# Substitutions at the interface of a minibinder with GreA

The target was the bacterial transcription elongation factor GreA: MQTIPMTVAGSKALEVELLNLKDIERPRIVEEIATARAHGDLKENAEYHAAKEEQGFIEGRIKEIQSKLSCMQVIDVSKLNQDGRCVFGTTVTLMNLTDECEIIYQIVGEDEADISQKKISCHSPIASSIMGNEEGDEVTVKAPKGDIVYEILEVQYI

The starting design was a helical minibinder of 68 residues: DREARRYLRQARRYAARFRRAFRAGAPRRQLRRLLRLIRRALERARGAPSREYREAVREYERLVRLVQ

Co-folded model of the target and the binder:
């Protein structure tokens, strides 16, 4: 059985979402379906069909989260050997050597990726290229617009 | 020349990080790792203006003595 890495924060977020879906959203949609049926017995009831579609999304998401929680390995970076290497869950400060711009990314699981929050998938081109490298290393990342060289300025286990 | 100045800035950045870690009582192994980063950046900065380069080398030497 393969395990999927996930950060502590990511696993907690999934657990919170699962509880909300099971305790709040699922009961809500069940009641909406019952209400829609009470307004009419005709099978062309738009309110009923919309509620059934939403129920399908809610149940699908519940199953998806349960599957992920059953396969995940939660990795707490604070408990790792903090030797300056980029590993899963670490927060890495990179400098693009061409334009000298700095950026900070946290390396996270595929399901946690969110570029607007500076979280990149451990499978992304940047994360894949820097994994295992340490502070001070220069790493070339192949990108569609050409190669980009980054220096790893700092690795934080936070 | 531009590249060397960048590495000089990086050496100063690692030195500042060393000073913070030293004041916080960081393990000697961590301090030695930071010293290696400073030295590596200084080796890459040899084309930087002589005065600034020499000042950074003197700072590095002071930091080395703190770990000995």
């Amino acid at each position: 059985m393969q395990t999927i890495p996930m950060t502590v924060a990511g696993s907690k977020a999934l657990e919170v979402e699962l509880l909300n879906l099971k305790d709040i959203e699922r009961p809500r949609i069940v009641e909406e379906i019952a209400t829609a049926r009470a307004h009419g017995d005709l099978k062309e009831n738009a309110e009923y069909h919309a509620a059934k579609e939403e129920q399908g999304f809610i149940e699908g998401r519940i199953k998806e989260i349960q599957s992920k929680l059953s396969c995940m390995q939660v990795i707490d970076v604070s408990k790792l050997n903090q030797d300056g290497r980029c590993v899963f869950g670490t927060t890495v400060t990179l400098m693009n050597l061409t334009d000298e711009c700095e950026i900070i990314y946290q390396i996270v699981g595929e399901d946690e990726a969110d570029i607007s929050q500076k979280k990149i998938s451990c499978h992304s081109p940047i994360a894949s290229s820097i994994m295992g490298n340490e502070e001070g290393d220069e790493v070339t990342v192949k990108a569609p617009k050409g190669d980009i060289v980054y220096e790893i300025l700092e690795v934080q286990y936070i | 020349d531009r590249e060397a100045r960048r590495y000089l800035r990086q050496a100063r950045r690692y030195a500042a990080r060393f000073r913070r870690a030293f004041r916080a009582g960081a393990p000697r192994r961590q301090l030695r790792r930071l010293l290696r980063l400073i030295r590596r950046a200084l080796e890459r900065a040899r084309g930087a203006p002589s005065r600034e380069y020499r000042e950074a080398v003197r700072e590095y030497e002071r930091l080395v003595r703190l770990v000995q």

The site on GreA was an acidic surface of strands and loops, including E100, E135, D137, E138, E151 and E154, interspersed with the hydrophobic M95, L97 and L153. The binder faced it with two arginine-rich helices, using R6, Y7, R9, Q10, R13 and R17 from helix 1 and R33, L37, R40 and R44 from helix 2. Below, every residue numbered above 68 belongs to the target.

All structures and effects on binding described here were predicted by computation, not measured. Each mutant was compared with its parent, the best design up to that point.

## Helix 1 along the acidic surface

The double mutant R6M/Y14F ranked lower than the starting design. Binder R6 had lain against target M95 and L97 and formed a salt bridge with E100, while Y14 only grazed G136 and E151 to L153. The mutant could not be placed reliably on GreA. Methionine cannot form the salt bridge, a plausible cost, although the substitutions were not separated here.

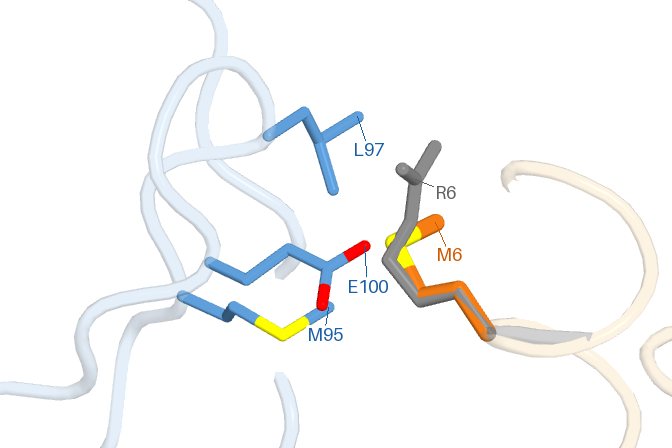
R6M overlaid on the parent's pose, with the old side chain gray, the new one orange and target M95, L97 and E100 blue. Throughout, dashed lines are the polar contacts of just the one model drawn; the text goes by what most predictions agree on, which may be fewer bonds.

Predicted affinity fell with R17E alone. The arginine had paired with target E135 and rested against E154, and its replacement left no dependable model of the complex. A carboxylate between these glutamates was probably repelled.

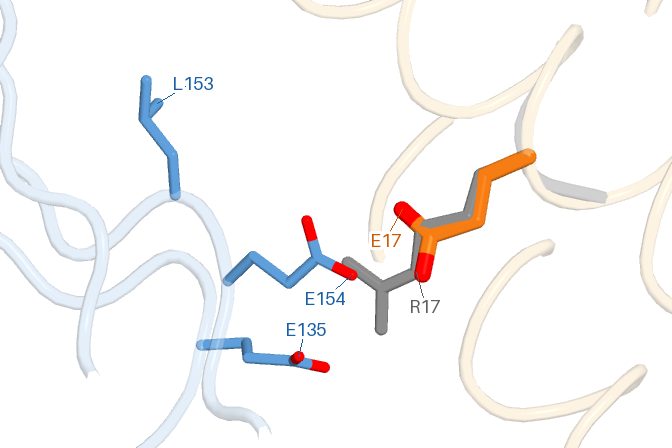
R17E overlaid on the parent's pose beside target E135, L153 and E154.

## Where both helices meet the target strands

Y14V with L37N weakened the modelled interaction. In the parent, L37 of helix 2 leaned on target E135, near the lightly engaged Y14. The mutant's placement was uncertain, but a small valine and a polar asparagine may have offered too little surface for packing.

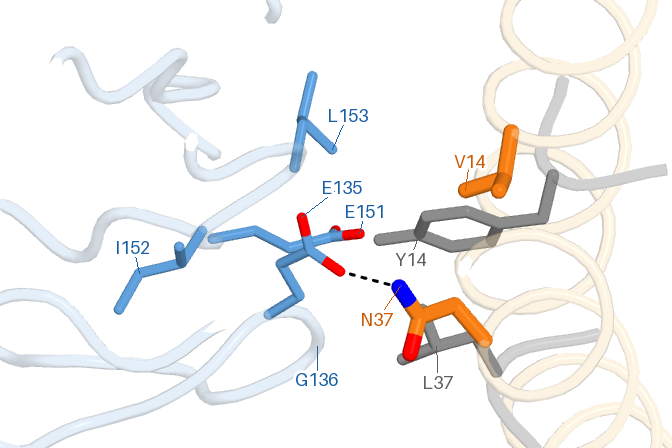
L37N and Y14V near target E135, G136, E151 and L153.

The combination R13Y/R40K/A41H ranked higher and became the parent. Position 13 exchanged a salt bridge with target E102 for packing on L153 and a hydrogen bond to E154. K40 bonded to the backbone of G136, whereas R40 had paired with D137. H41 reached E151, packing and hydrogen bonding where alanine had made no lasting contact.

The unchanged Y14 also engaged, bonding to E151 and the I152 backbone and lying against L153, while R6 lost its bridge to E100 and Y7 its bond to E138. Closer contact with the strand from E151 to E154 probably outweighed these losses, though no single substitution could be credited.

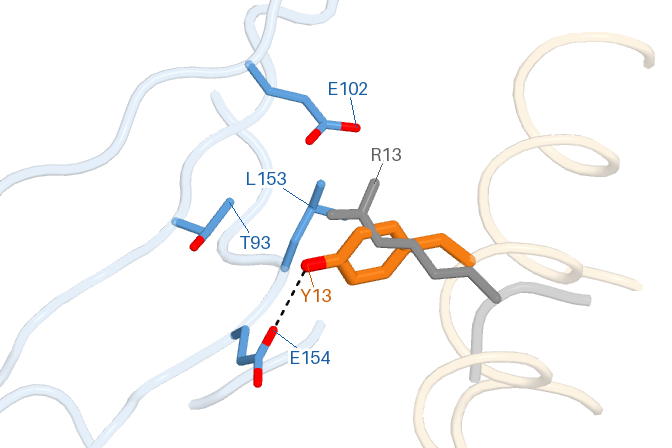
R13Y among target T93, E102, L153 and E154.

With Y7L, Y14M and H41N, predicted affinity fell steeply. Y7 had only brushed target E138, but Y14 and H41 had both bonded to E151. No reliable complex emerged, perhaps because methionine and asparagine fitted the strand less well than the rings they replaced.

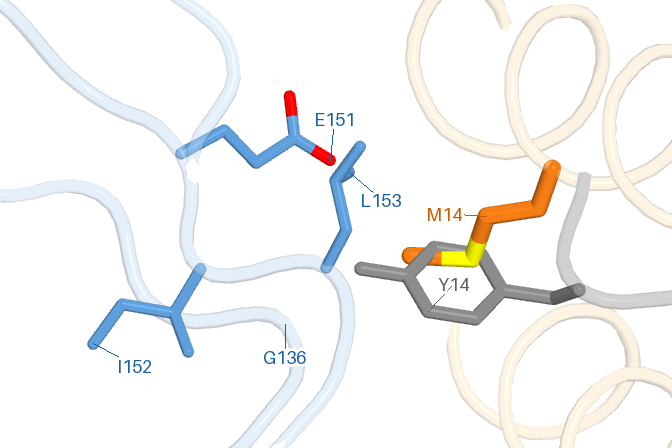
Y14M beside target G136, E151, I152 and L153.

The mutant Y7L/R17A/H41R ranked far lower. Binder R17 had by now bridged target E135 and E154 and bonded to the L153 backbone, none of which an alanine side chain can do. Arginine at 41 offered a charge complementary to E151, yet the combination had no clear binding position.

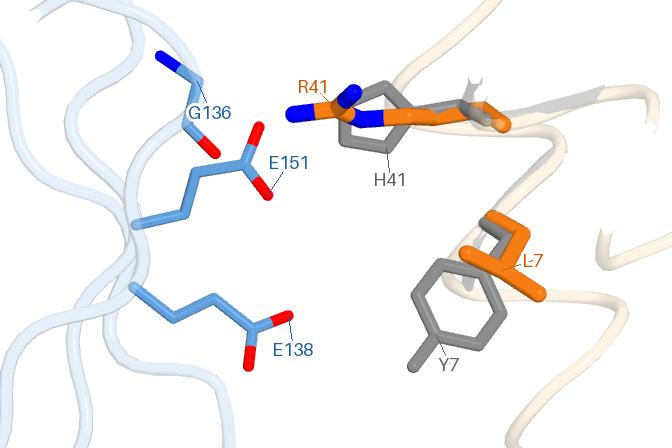
H41R and Y7L overlaid on the parent's pose near target G136, E138 and E151.

Pairing Y14R with R29S made the modelled interaction much weaker. R29 had scarcely reached target N81, so the loss of the tyrosine ring against L153 seemed the likelier cause. There was no trustworthy structure to confirm this.

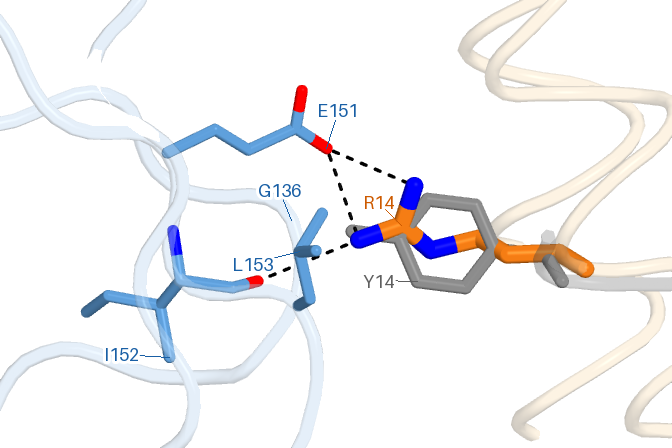
Y14R facing target G136, E151, I152 and L153.

When Y14R was combined with R6W and Y7L, the design again ranked far lower. R6 had lain along target L97 and E100 and bonded to the L97 backbone. The new contacts were unresolved, but both Y14R mutants suggested that an acidic surface does not welcome arginine at every position.

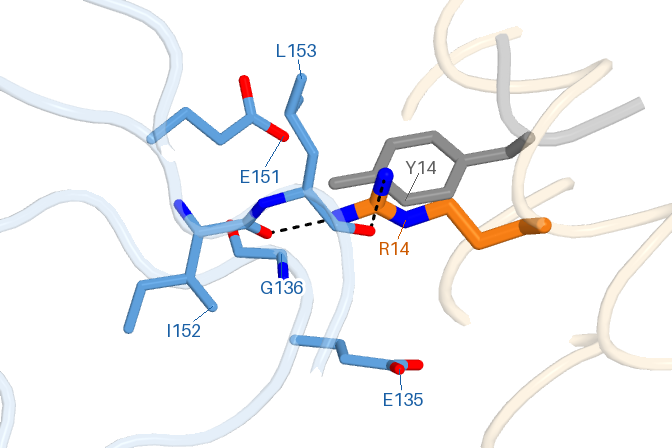
Y14R with target E135, G136 and E151 to L153.

## Around target E135 and E154

The conservative substitution R17K lowered predicted affinity. Lysine kept the packing and salt bridge with target E154 but lost the links to E135 and the L153 backbone. Elsewhere, Y7 and Y14 gained hydrogen bonds, while R6 lost its bond to L97 and R20 its bridge to E154. Charge alone was apparently insufficient, since arginine's broad guanidinium group can span partners that lysine's single amine cannot.

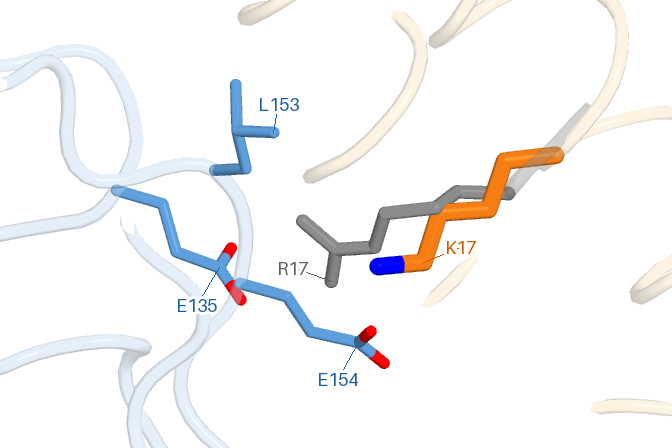
R17K beside target E135, L153 and E154.

L34F with L37I raised predicted affinity, and both were carried forward. F34 just reached target E135, where leucine had made no stable contact, and I37 lay against E135 as L37 had. Binder Y7 regained its bond to E138, R33 bonded to the D83 backbone and K40 bridged to D137, while the links from Y13 and R20 to E154 and the bond from R6 to L97 disappeared. The direct contacts explained little, so the helices may have settled slightly differently.

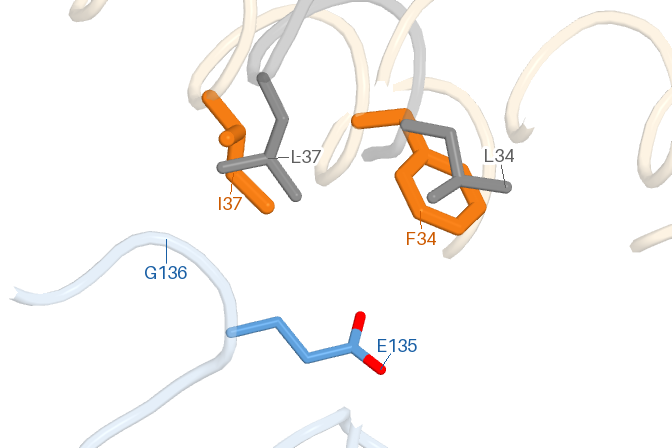
L37I and L34F next to target E135 and G136.

The modelled interaction became much weaker with Y13F, Y14T and H41Y. In the parent, Y13 covered target L153, Y14 bonded to E151 and the G136 and I152 backbones, and H41 fitted against G136 and E151. The mutant found no convincing position. Losing the ring at 14 or enlarging it at 41 could have spoiled the fit.

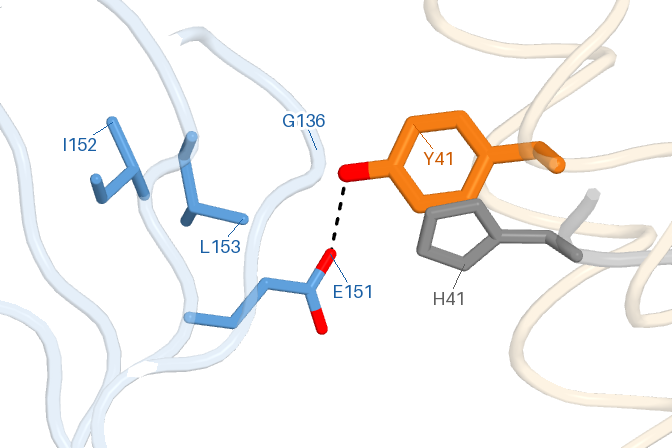
H41Y near target G136, E151, I152 and L153.

R17H together with R29T ranked far below the parent. R29 had no persistent contact, which pointed to position 17. Histidine is shorter than arginine and mostly neutral, so it probably could not span target E135 and E154, although the complex was too uncertain to show this.

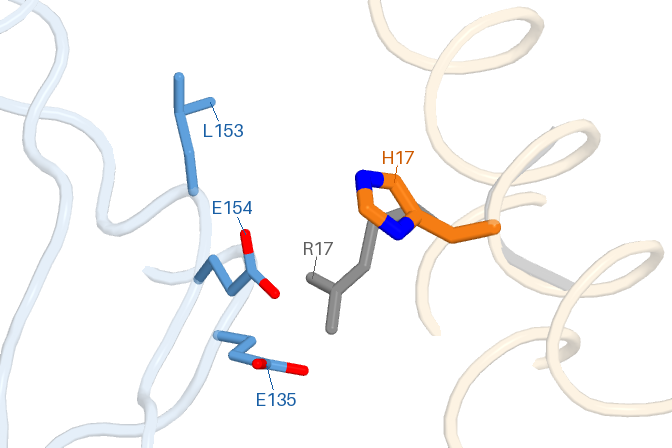
R17H overlaid on the parent's pose with target E135, L153 and E154.

Combining R6P with R17K brought a large fall in predicted affinity, and no credible complex was obtained. Lysine at 17 had already been unfavorable alone. Proline probably added to the cost by disturbing helix 1 and removing the packing of R6 on target M95, L97 and E100.

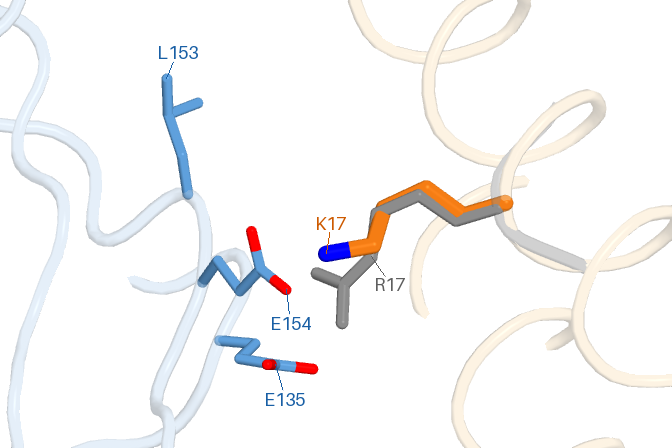
R17K superimposed on the parent's pose near target E135, L153 and E154.

## The patch at target M95, L97 and E100

The triple mutant Q10R/R29S/H41A ranked far lower. Q10 had rested on target M95, whereas R10 formed salt bridges with E138 and E151. A41 lost the histidine's contacts with G136 and E151, and position 29 remained unengaged. R6 also came away from M95 and E100, and Y14 lost its bond to E151. The new salt bridges apparently could not make up for the lost fit.

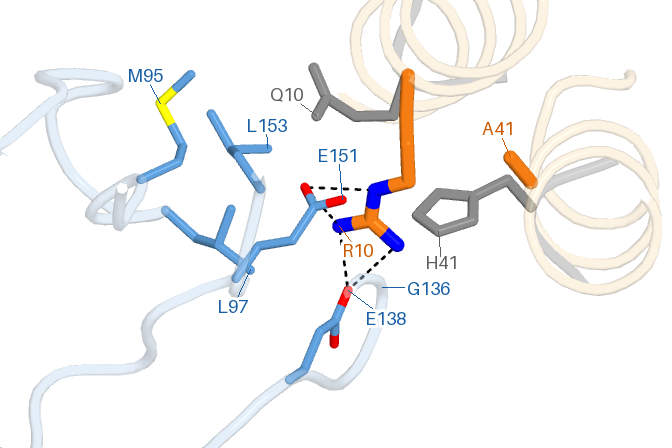
Q10R and H41A among target M95, G136, E138 and E151.

R2S with R6W greatly weakened the modelled interaction and left its geometry undefined. R2 had only skimmed target T98, making position 6 the more likely cause. A rigid indole may not follow M95, L97 and E100 as a flexible, positively charged arginine can.

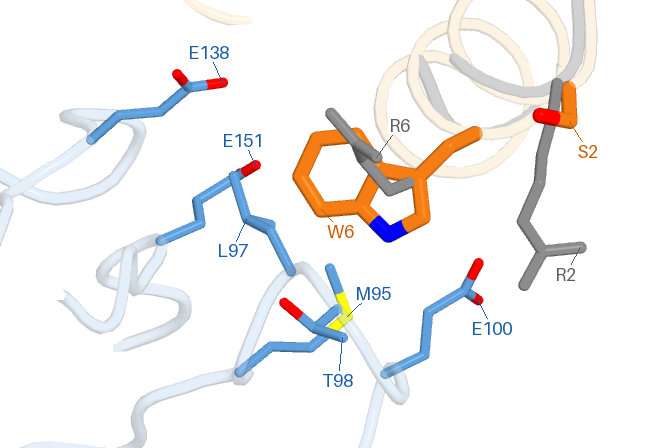
R6W and R2S overlaid on the parent's pose near target M95, L97, T98 and E100.

Predicted affinity dropped sharply for R6E/R9E. R6 had packed against target E100, and R9 had formed a salt bridge with it. The mutant could not be positioned with confidence, consistent with repulsion between the new glutamates and E100.

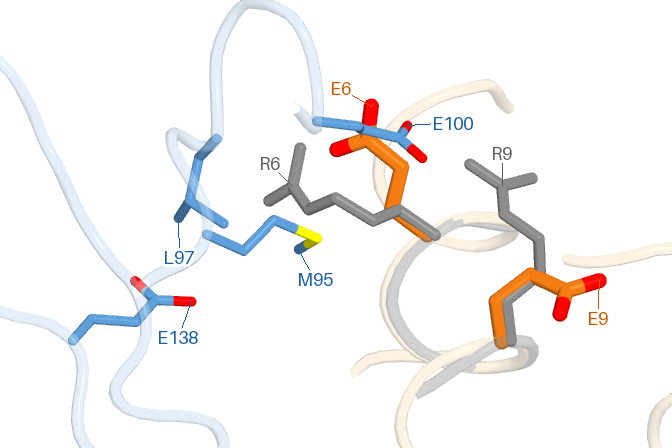
R6E and R9E overlaid on the parent's pose beside target M95, L97, E100 and E138.

## Between target G136 and L153

Y14F alone strengthened the modelled interaction, and this mutant became the parent. Removing the hydroxyl gave up hydrogen bonds to target E151 and the G136 and I152 backbones, and the ring packed on E135, G136 and L153 instead. Those bonds may not have repaid the cost of stripping water from the hydroxyl. The result also cast suspicion on R6M in the earlier R6M/Y14F mutant, although that had a different parent.

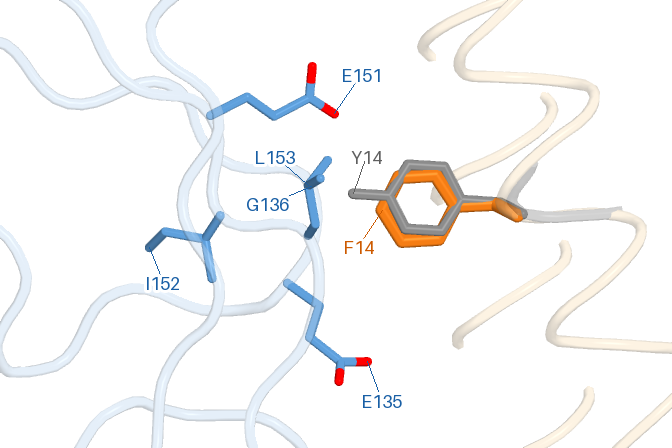
Y14F among target E135, G136, E151, I152 and L153.

With F14H, R36N and K40N, the design ranked far lower. H14 kept contact with target L153 and bonded to E151, but no longer packed on E135 or G136. N40 lost the lysine's links to G136 and D137, and N36 lost a marginal contact with E134. Y13 also lost a bond to the L153 backbone, and new polar contacts from R6, Q10 and R17 did not compensate. Both the more polar ring and the reduced charge of helix 2 may have contributed.

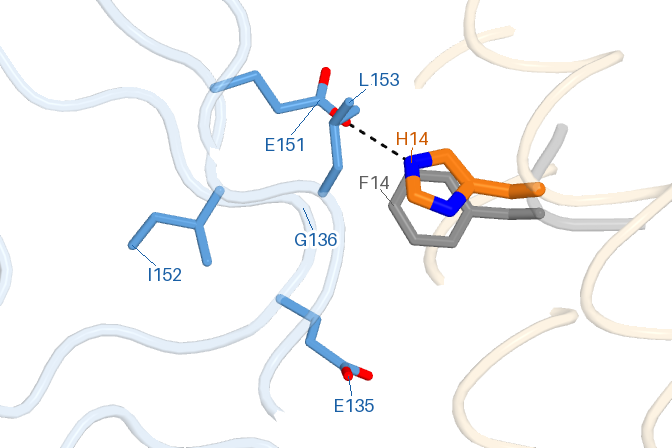
F14H beside target E135, G136, E151 and L153.

## Helix 3, behind the interface

V64A left predicted affinity essentially unchanged, and the parent was retained. Neither valine nor alanine at this position in helix 3 made sustained contact with GreA.

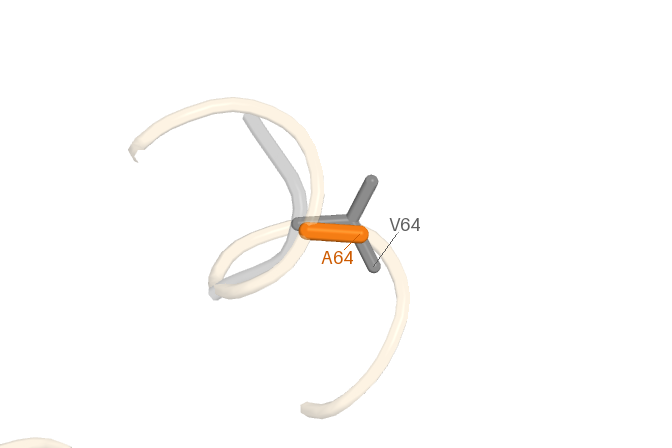
V64A, with no target residue near enough to be drawn.

## The interface as a whole

The best design carried R13Y, Y14F, L34F, L37I, R40K and A41H. It ranked far higher than the starting design, and its interface was predicted with confidence.

Its sequence was: DREARRYLRQARYFAARFRRAFRAGAPRRQLRRFLRIIRKHLERARGAPSREYREAVREYERLVRLVQ

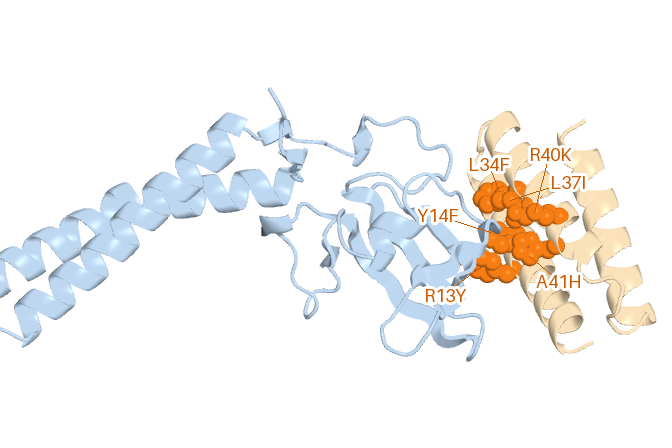
The final complex, with GreA pale blue, the binder pale orange and side chains that differ from the start as orange spheres.

The predictions favored a center of ring side chains: binder Y13 on target L153, F14 against E135, G136 and L153, and H41 bonded to E151. Beside these they favored hydrophobic F34 and I37 near E135. Only the benefit of phenylalanine at 14 was isolated, as the others arrived in groups.

Around this center, the models preferred long basic side chains with specific partners. Arginine at 17, reaching target E135, L153 and E154, had the clearest support, since even lysine ranked lower. The best design also kept R6 across M95 and L97, R9 at E100, R33 at D83 and E135, and K40 at G136 and D137, with Y7 on E138 and Q10 on M95.

The predictions argued against acidic residues facing the target's glutamates. Mutants that replaced R6 or H41, or put a small, flexible or more polar side chain at 14, also ranked lower, though always with other substitutions present. Despite the acidity of the site, added positive charge was not favored where it came at the expense of close packing.